# A minibinder for bacterial ribonuclease VapC

Target, ribonuclease VapC: MRFLLDTNVVSHIGKPGADRNLRRWLTSVDEEQIRISVITVRELWYGSEKARVDRHAAANLIEARVSAILNAYKDRVLGIDDRVAVAWAGMLARSNKHVDDTGLAATAAVHGLVVVTRNTDHLRGRGVALLDPFRSPAAQTAPAI

Starting binder: KKNEIMARILLDWAKGVLEKIKKEAESSGISLSEAMEKIVKLFDDENDQEFIEFNFEKGEGGELKKAVKEFLKQ

Modelled complex:
């Protein structure tokens, strides 16, 4: 079984005070089971780039964190090919809410992954398996077709 | 066998933060301890809370301070 982490989950993994349930879930899976999307790469770097453009005092600290996070996943990033783009378009045509989260669902559908997210309601009805690692035990939702 | 991704991320980040602390101490002419307090406060600055909440959890500066202190003891 392989997992696609959403951006919020990836961000929490990189924090010193990571949630107890999240830590427990992480110890139950192998690193090789984990994937992230290029959408997550964009979102994390956007935060770093925005901080730099705005000349925020913490910009260099955020960059260091984003770099450390993404280095840990460098061989596990899934892109958006034509299959994912078609699945994504189909999902958006049925409901155009949560555009980037829907891109994660499309990626998961194409690659047969479980989406790991705190916000399972954002993706309910997209036809992909969901898991909330912040709940004890980690809650997995069967795909709603 | 054991998932070490969290530990690896935290170690790499702590190294990056330590380099920022050293650079701050050099540029400001203050001690490493004073530079550490200044840098750590950026994570909990109330005036930047909107930006910090997007990128950091409240109280994360305290956890980072502990991690950096432990690293410096070695």
């Amino acid at each position: 079984m392989r997992f696609l982490l959403d951006t919020n989950v990836v961000s929490h993994i990189g924090k010193p005070g990571a949630d107890r349930n999240l830590r427990r879930w992480l110890t139950s899976v192998d690193e090789e089971q984990i994937r992230i999307s290029v959408i997550t790469v964009r979102e994390l770097w956007y935060g770093s780039e925005k901080a730099r453009v705005d000349r925020h005092a913490a910009a260099n600290l955020i960059e260091a964190r984003v770099s450390a996070i993404l280095n840990a996943y460098k061989d596990r990033v899934l892109g958006i090919d034509d299959r994912v783009a078609v699945a994504w378009a189909g999902m958006l045509a049925r409901s155009n809410k949560h555009v980037d989260d829907t891109g994660l669902a499309a990626t998961a559908a194409v690659h047969g992954l479980v989406v790991v997210t705190r916000n399972t309601d954002h993706l309910r009805g997209r036809g992909v398996a969901l898991l909330d690692p912040f709940r004890s035990p980690a809650a997995q939702t069967a795909p709603a077709i | 066998k054991k998932n070490e991704i969290m530990a690896r991320i935290l170690l790499d980040w702590a190294k990056g933060v330590l380099e920022k602390i050293k650079k701050e101490a050099e540029s400001s002419g203050i001690s490493l301890s004073e530079a550490m307090e200044k840098i750590v406060k950026l994570f909990d600055d109330e005036n930047d809370q909107e930006f910090i909440e997007f990128n950091f959890e409240k109280g994360e500066g305290g956890e980072l301070k502990k991690a950096v202190k432990e690293f410096l003891k070695q």

All structures and binding effects described here were predicted by computer, and none was measured.

## Helix 3, helix 1 and the loop after helix 3

The first design carried the swap F51Y in binder helix 3, where F51 lay against target A51, H56 and I62. As a variant of the parent sequence, the best design so far, F51Y was predicted to be an equally effective binder. The tyrosine kept those contacts, reached target K50 and hydrogen-bonded to target D54. The new bond may only have repaid the cost of taking the hydroxyl out of water, and the swap was not kept.

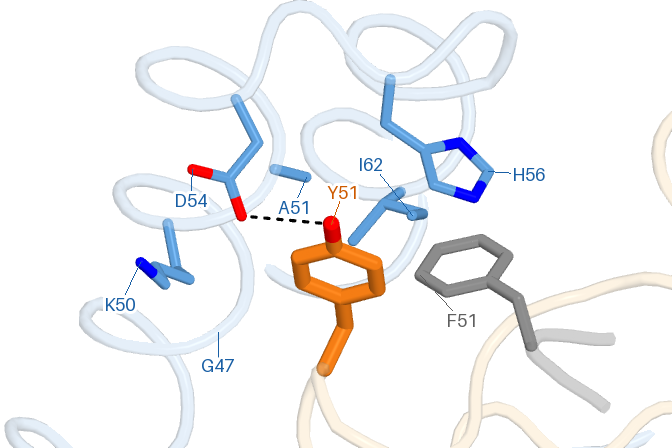
F51Y near target K50, A51, D54, H56 and I62, with the old binder laid onto the new pose, the old side chain gray, the new one orange and target residues blue. These views use one predicted model apiece and draw its polar contacts as dashes; the text counts only contacts that most of the models share.

The next design combined D12S in helix 1 with the loop swap E57P. Binder D12 had rested on target A68, and binder E57 had formed a salt bridge with target K15. The predicted interaction with VapC suffered, and no reliable bound arrangement emerged. Losing the charge pair or stiffening the loop with proline could have been responsible, as could the change at position 12. Both swaps were dropped.

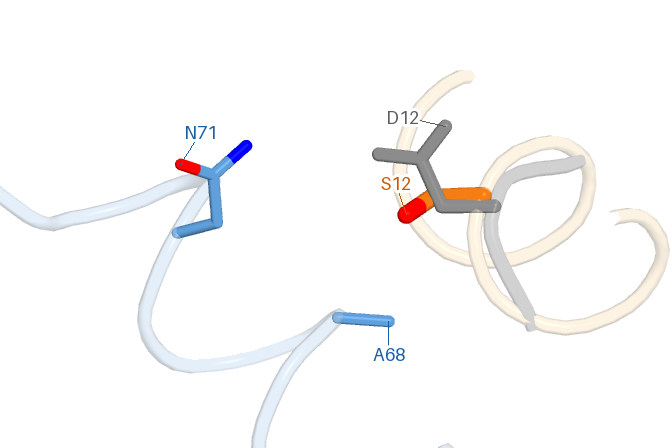
D12S beside target A68 and N71.

M6Q and W13F were made together in helix 1. Binder M6 had touched target R23 and L26, while W13 had contacted target P16, A64 and R65 and hydrogen-bonded to the backbone of target L61. This variant was expected to bind far more tightly than the parent sequence, and it became the new parent.

Binder Q6 lay against target I13 and hydrogen-bonded to the backbone of target I13 and K15, while F13 kept the contacts with target A64 and R65. Elsewhere, binder K20 gained a salt bridge to target E63 and binder F56 reached target L61, though binder I5 left target A72. The glutamine amide may have satisfied exposed backbone groups, and the smaller ring may have let the helix settle, but neither swap could be credited alone.

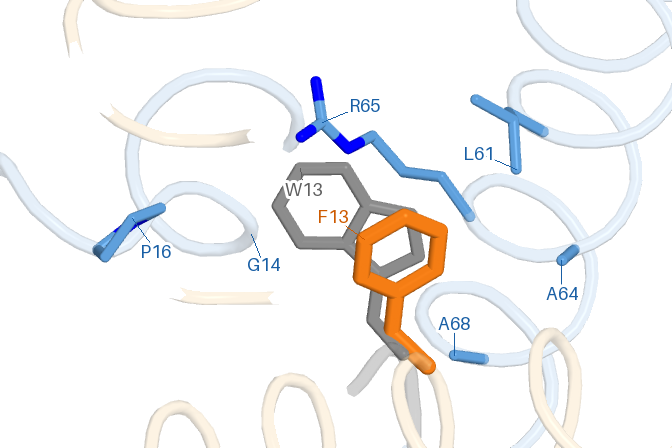
W13F among target G14, P16, L61, A64, R65 and A68.

## Helix 4 and the loop after helix 2

G61E placed a glutamate in binder helix 4, where the glycine had no lasting contact with the target. The computed verdict was greatly reduced binding, so G61 stayed. The variant could not be placed on VapC with confidence. Glycine allows tight packing and unusual backbone angles, so the binder's own fold may have depended on it.

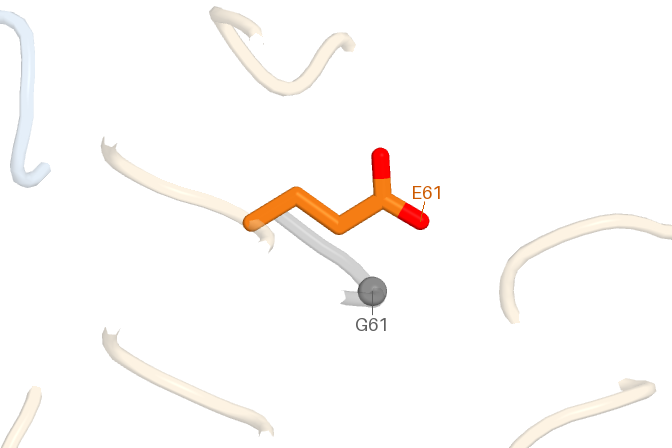
G61E, with the variant laid onto the earlier design's pose and no target residue close enough to draw.

D45G removed a binder loop side chain that only grazed target A57. As a variant of the parent sequence, it was a far weaker binder in the prediction and was discarded. The glycine made no stable target contact, and binder K20 lost its packing against target A64. These small changes hardly explained the effect; perhaps glycine loosened the loop leading to helix 3.

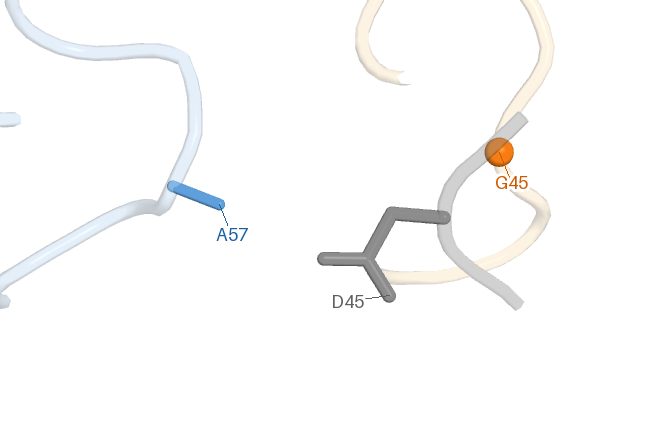
D45G next to target A57.

G62E replaced another glycine of binder helix 4, also without a persistent target contact. The modelled interaction with VapC benefited, and the swap was carried forward. Binder E62 stayed clear of the target too, so contacts did not account for the gain. Glutamate favors helices more than glycine does and may have steadied this one, although the same swap had done the opposite one position earlier.

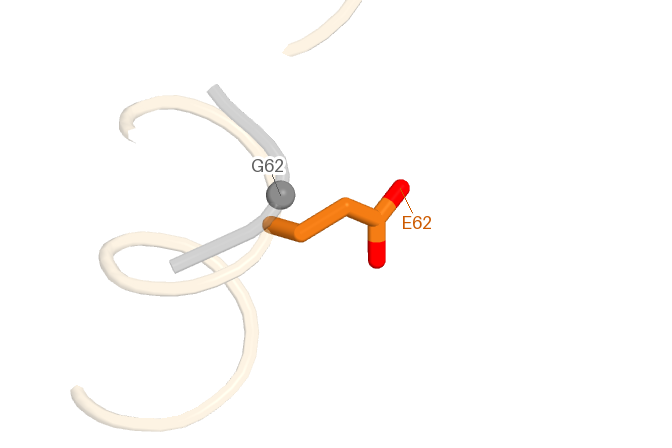
G62E, with no target residue within drawing range.

## Helix 3 and the N-terminal region

F51Y was tried again on the updated parent, where F51 still touched target A51, H56 and I62. This time the variant was expected to bind less tightly than the parent sequence, and it was set aside. Y51 kept the same neighbors but made no hydrogen bond to target D54. Binder E57 also lost its bond to the backbone of target G17 while gaining contact with target P16. A hydroxyl without a partner may have been a liability here.

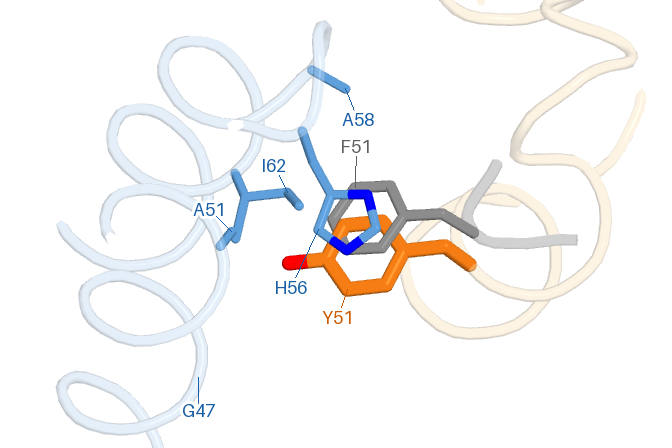
F51Y among target G47, A51, H56, A58 and I62.

E4D shortened a binder loop residue whose backbone hydrogen-bonded to target E31. The predicted verdict was essentially unchanged binding, and E4 was retained. The aspartate lacked that bond and sat near the like charge of target E31. A flexible, water-exposed chain end could plausibly have absorbed both changes.

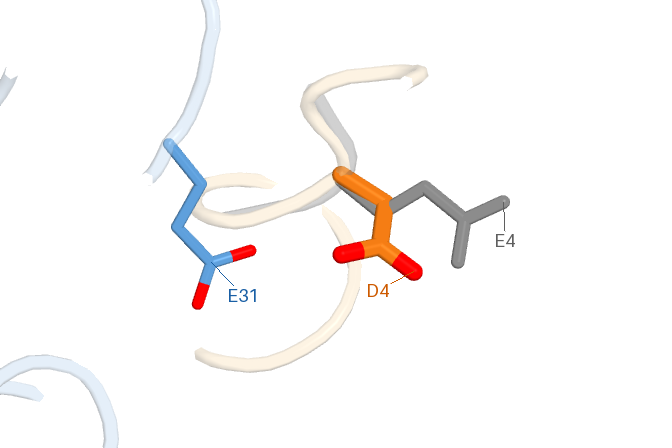
E4D beside target E31.

L10S changed a helix 1 leucine that lay across target K15 and P16. As a variant of the parent sequence, it was computed to be about as effective a binder, and it was not adopted. The serine had no regular target contact. Binder Q6 and E57 each lost a hydrogen bond to the target backbone but gained packing, on target L26 and P16 respectively, which may have compensated.

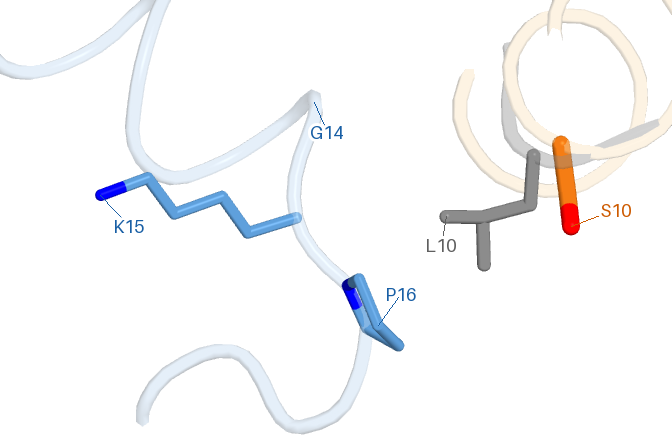
L10S near target G14, K15 and P16.

## The face against target residues 60 to 65

One design paired F43L in helix 2 with E63N in helix 4. Binder F43 had touched target L61, whereas binder E63 had no consistent target partner. The interaction with VapC was predicted to suffer, and the parent stood. L43 still reached target L61, but binder V17 no longer did, and binder K20 lost both target A64 and its salt bridge to target E63. This suggested that helix 1 had been disturbed, though either swap could have caused it.

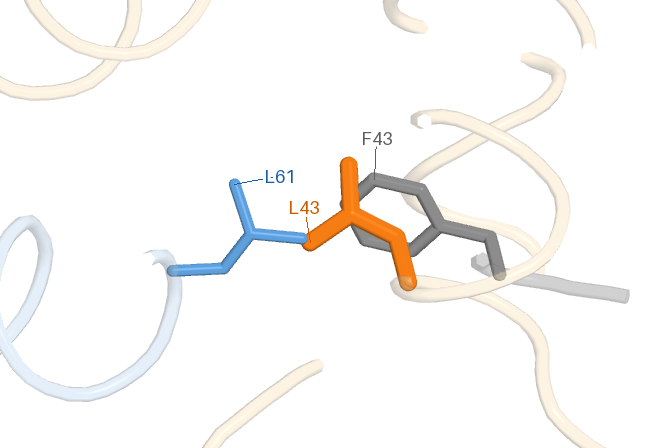
F43L beside target L61.

F51Y was then combined with F56L. In the parent, F51 contacted target A51, H56 and I62, and the loop residue F56 spanned target L61, I62 and R65. The variant was expected to hold VapC less tightly than the parent sequence, so neither swap was kept. Y51 hydrogen-bonded to target D54, but L56 reached only target L61, and binder F54 moved against target T7, S11 and L44. Leucine may have covered the patch less well than the ring, but F51Y alone had already been unfavorable in this parent.

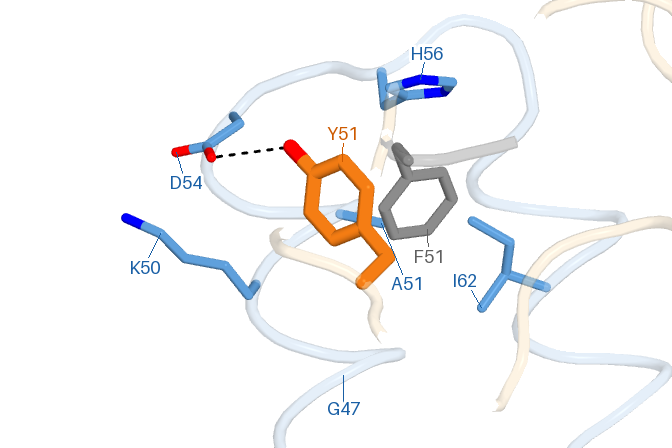
F51Y near target K50, A51, D54, H56 and I62, with the old binder laid onto the new pose.

K20L replaced a helix 1 lysine that touched target N60 and A64 and formed a salt bridge with target E63. The computed verdict was improved binding, and this design became the parent sequence. L20 gave up the salt bridge and settled against target N60 and L61. Exposed charge pairs often contribute little because water competes for them, so extending the nonpolar cluster around target L61 was probably worth more.

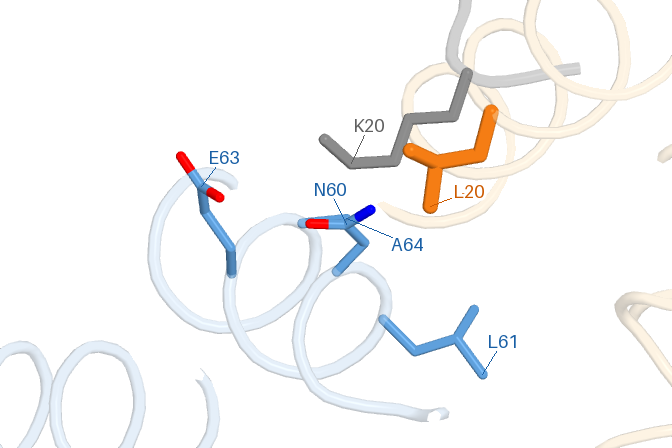
K20L among target N60, L61, E63 and A64.

E4D and F43L came next as a pair, altering the binder residues that met target E31 and L61 respectively. As a variant of the parent sequence, this was predicted to be an equally effective binder, and it was not carried forward. D4 sat near the negative charge of target E31, and L43 stayed on target L61. Binder I39 gained contact with target L61, and binder E63 with target P16. An aromatic ring at position 43 thus appeared dispensable, at least in this background.

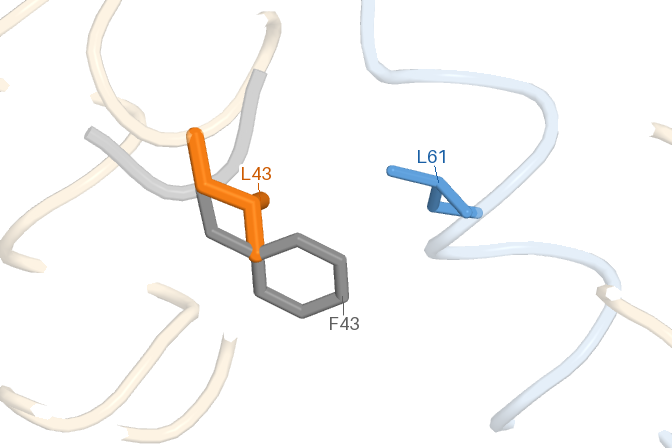
F43L shown with target L61.

## The N-terminus and target residues 30 and 31

K1N changed the binder's first residue, which only brushed target D30. The modelled interaction with VapC was unaffected, and K1 remained. Asparagine made the same marginal contact, suggesting that the charge of this side chain mattered little.

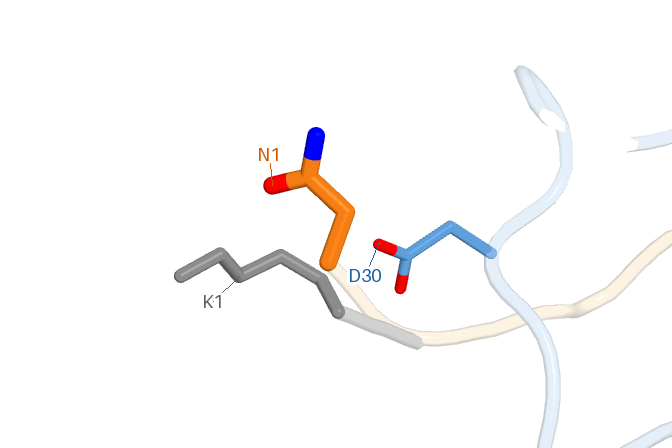
K1N near target D30.

R8V exchanged the helix 1 arginine that formed a salt bridge with target E31. The variant was expected to bind far less tightly than the parent sequence and was rejected. Valine found no steady partner, and the binder shifted on the target. Binder N3 lost its hydrogen bond to the backbone of target V29, binder D48 left target H56 for target R65, and binder F51 met target P16. The salt bridge probably helped to hold the binder in register, though valine's poor fit in helices may also have contributed.

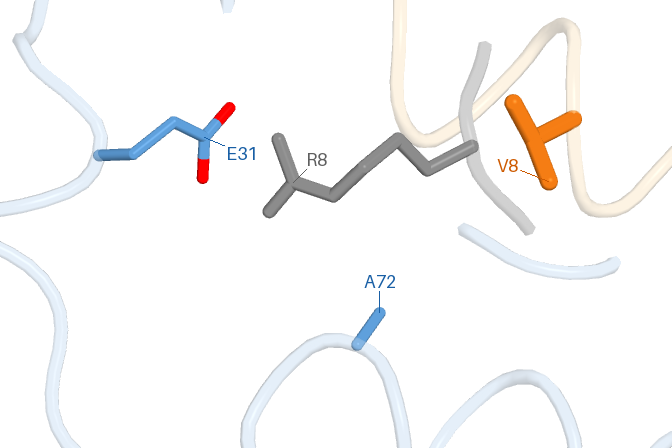
R8V beside target E31 and A72.

E4D was retried alone on the current parent, whose E4 backbone still bonded to target E31. The verdict was again no real change in predicted binding, and the parent was kept. D4 once more lacked the bond and approached the like charge of target E31, supporting the inference that this contact carried little weight.

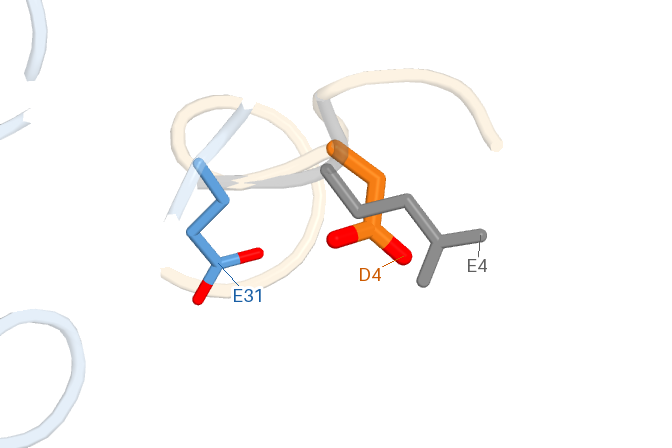
E4D shown with target E31.

## The nonpolar faces of helices 1 and 2

I9Q put an amide in helix 1 where isoleucine had nestled among target G14, A68, I69 and A72. The predicted interaction with VapC suffered, so I9 stayed. Glutamine hydrogen-bonded to the backbone of target G14 and kept most of those neighbors, but lost target A68. The bond probably did not repay the burial of a polar group in a largely nonpolar site.

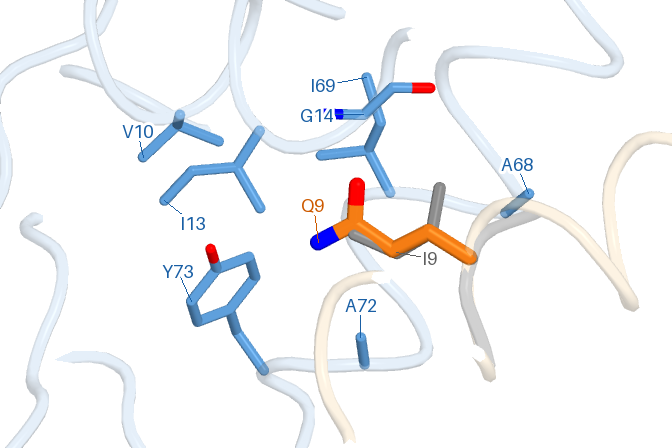
I9Q among target I13, G14, A68, I69, A72 and Y73.

I39H altered a helix 2 isoleucine that only skimmed target L61. This variant was expected to bind much less tightly than the parent sequence and was not retained. No dependable bound structure was obtained. So light a contact could hardly explain the loss, and histidine may instead have disrupted packing between the binder's own helices.

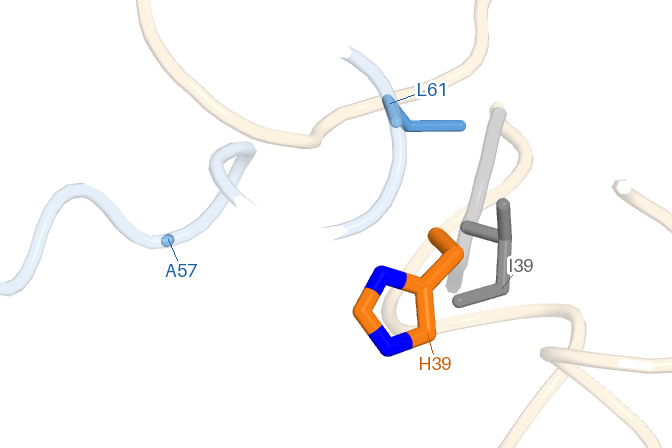
I39H near target A57 and L61, with the variant laid onto the earlier design's pose.

## The whole interface

The best design carried M6Q, W13F, K20L and G62E. It was predicted to bind far better than the starting binder, with a confidently modelled interface.

Final binder: KKNEIQARILLDFAKGVLELIKKEAESSGISLSEAMEKIVKLFDDENDQEFIEFNFEKGEGEELKKAVKEFLKQ

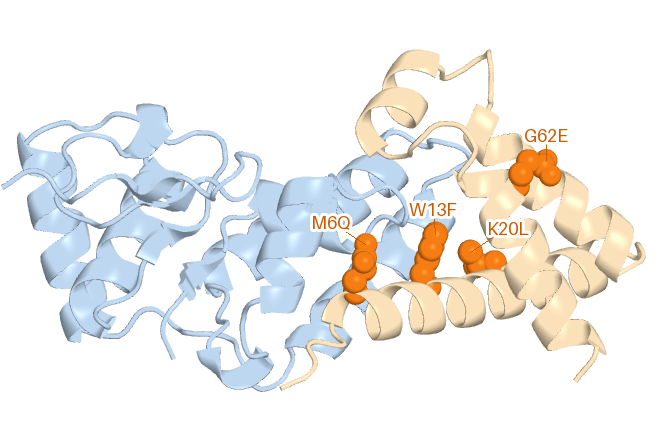
The final complex, with the target pale blue, the binder pale orange and the side chains that differ from the start as orange spheres.

The predictions favored nonpolar cover for target L61 and I62, supplied by binder V17, L20, L42, F43, F51 and F56. Leucine was preferred to lysine at binder position 20, and tyrosine never improved on phenylalanine at 51. Along binder helix 1, they favored a nonpolar I9 against target A68, I69 and A72, and a positive R8 opposite target E31. They also favored the pairing of Q6, which bonded to the target backbone, with the smaller aromatic F13.

Binder positions 1, 4 and 10 tolerated the swaps tried. With little or no target contact, binder I39, D45, G61 and E62 were still preferred, probably because they supported the fold. The predictions argued against removing the arginine at binder position 8, burying a polar group at 9, combining D12S with E57P or F43L with E63N, and assuming that a residue is free to change because it scarcely meets the target.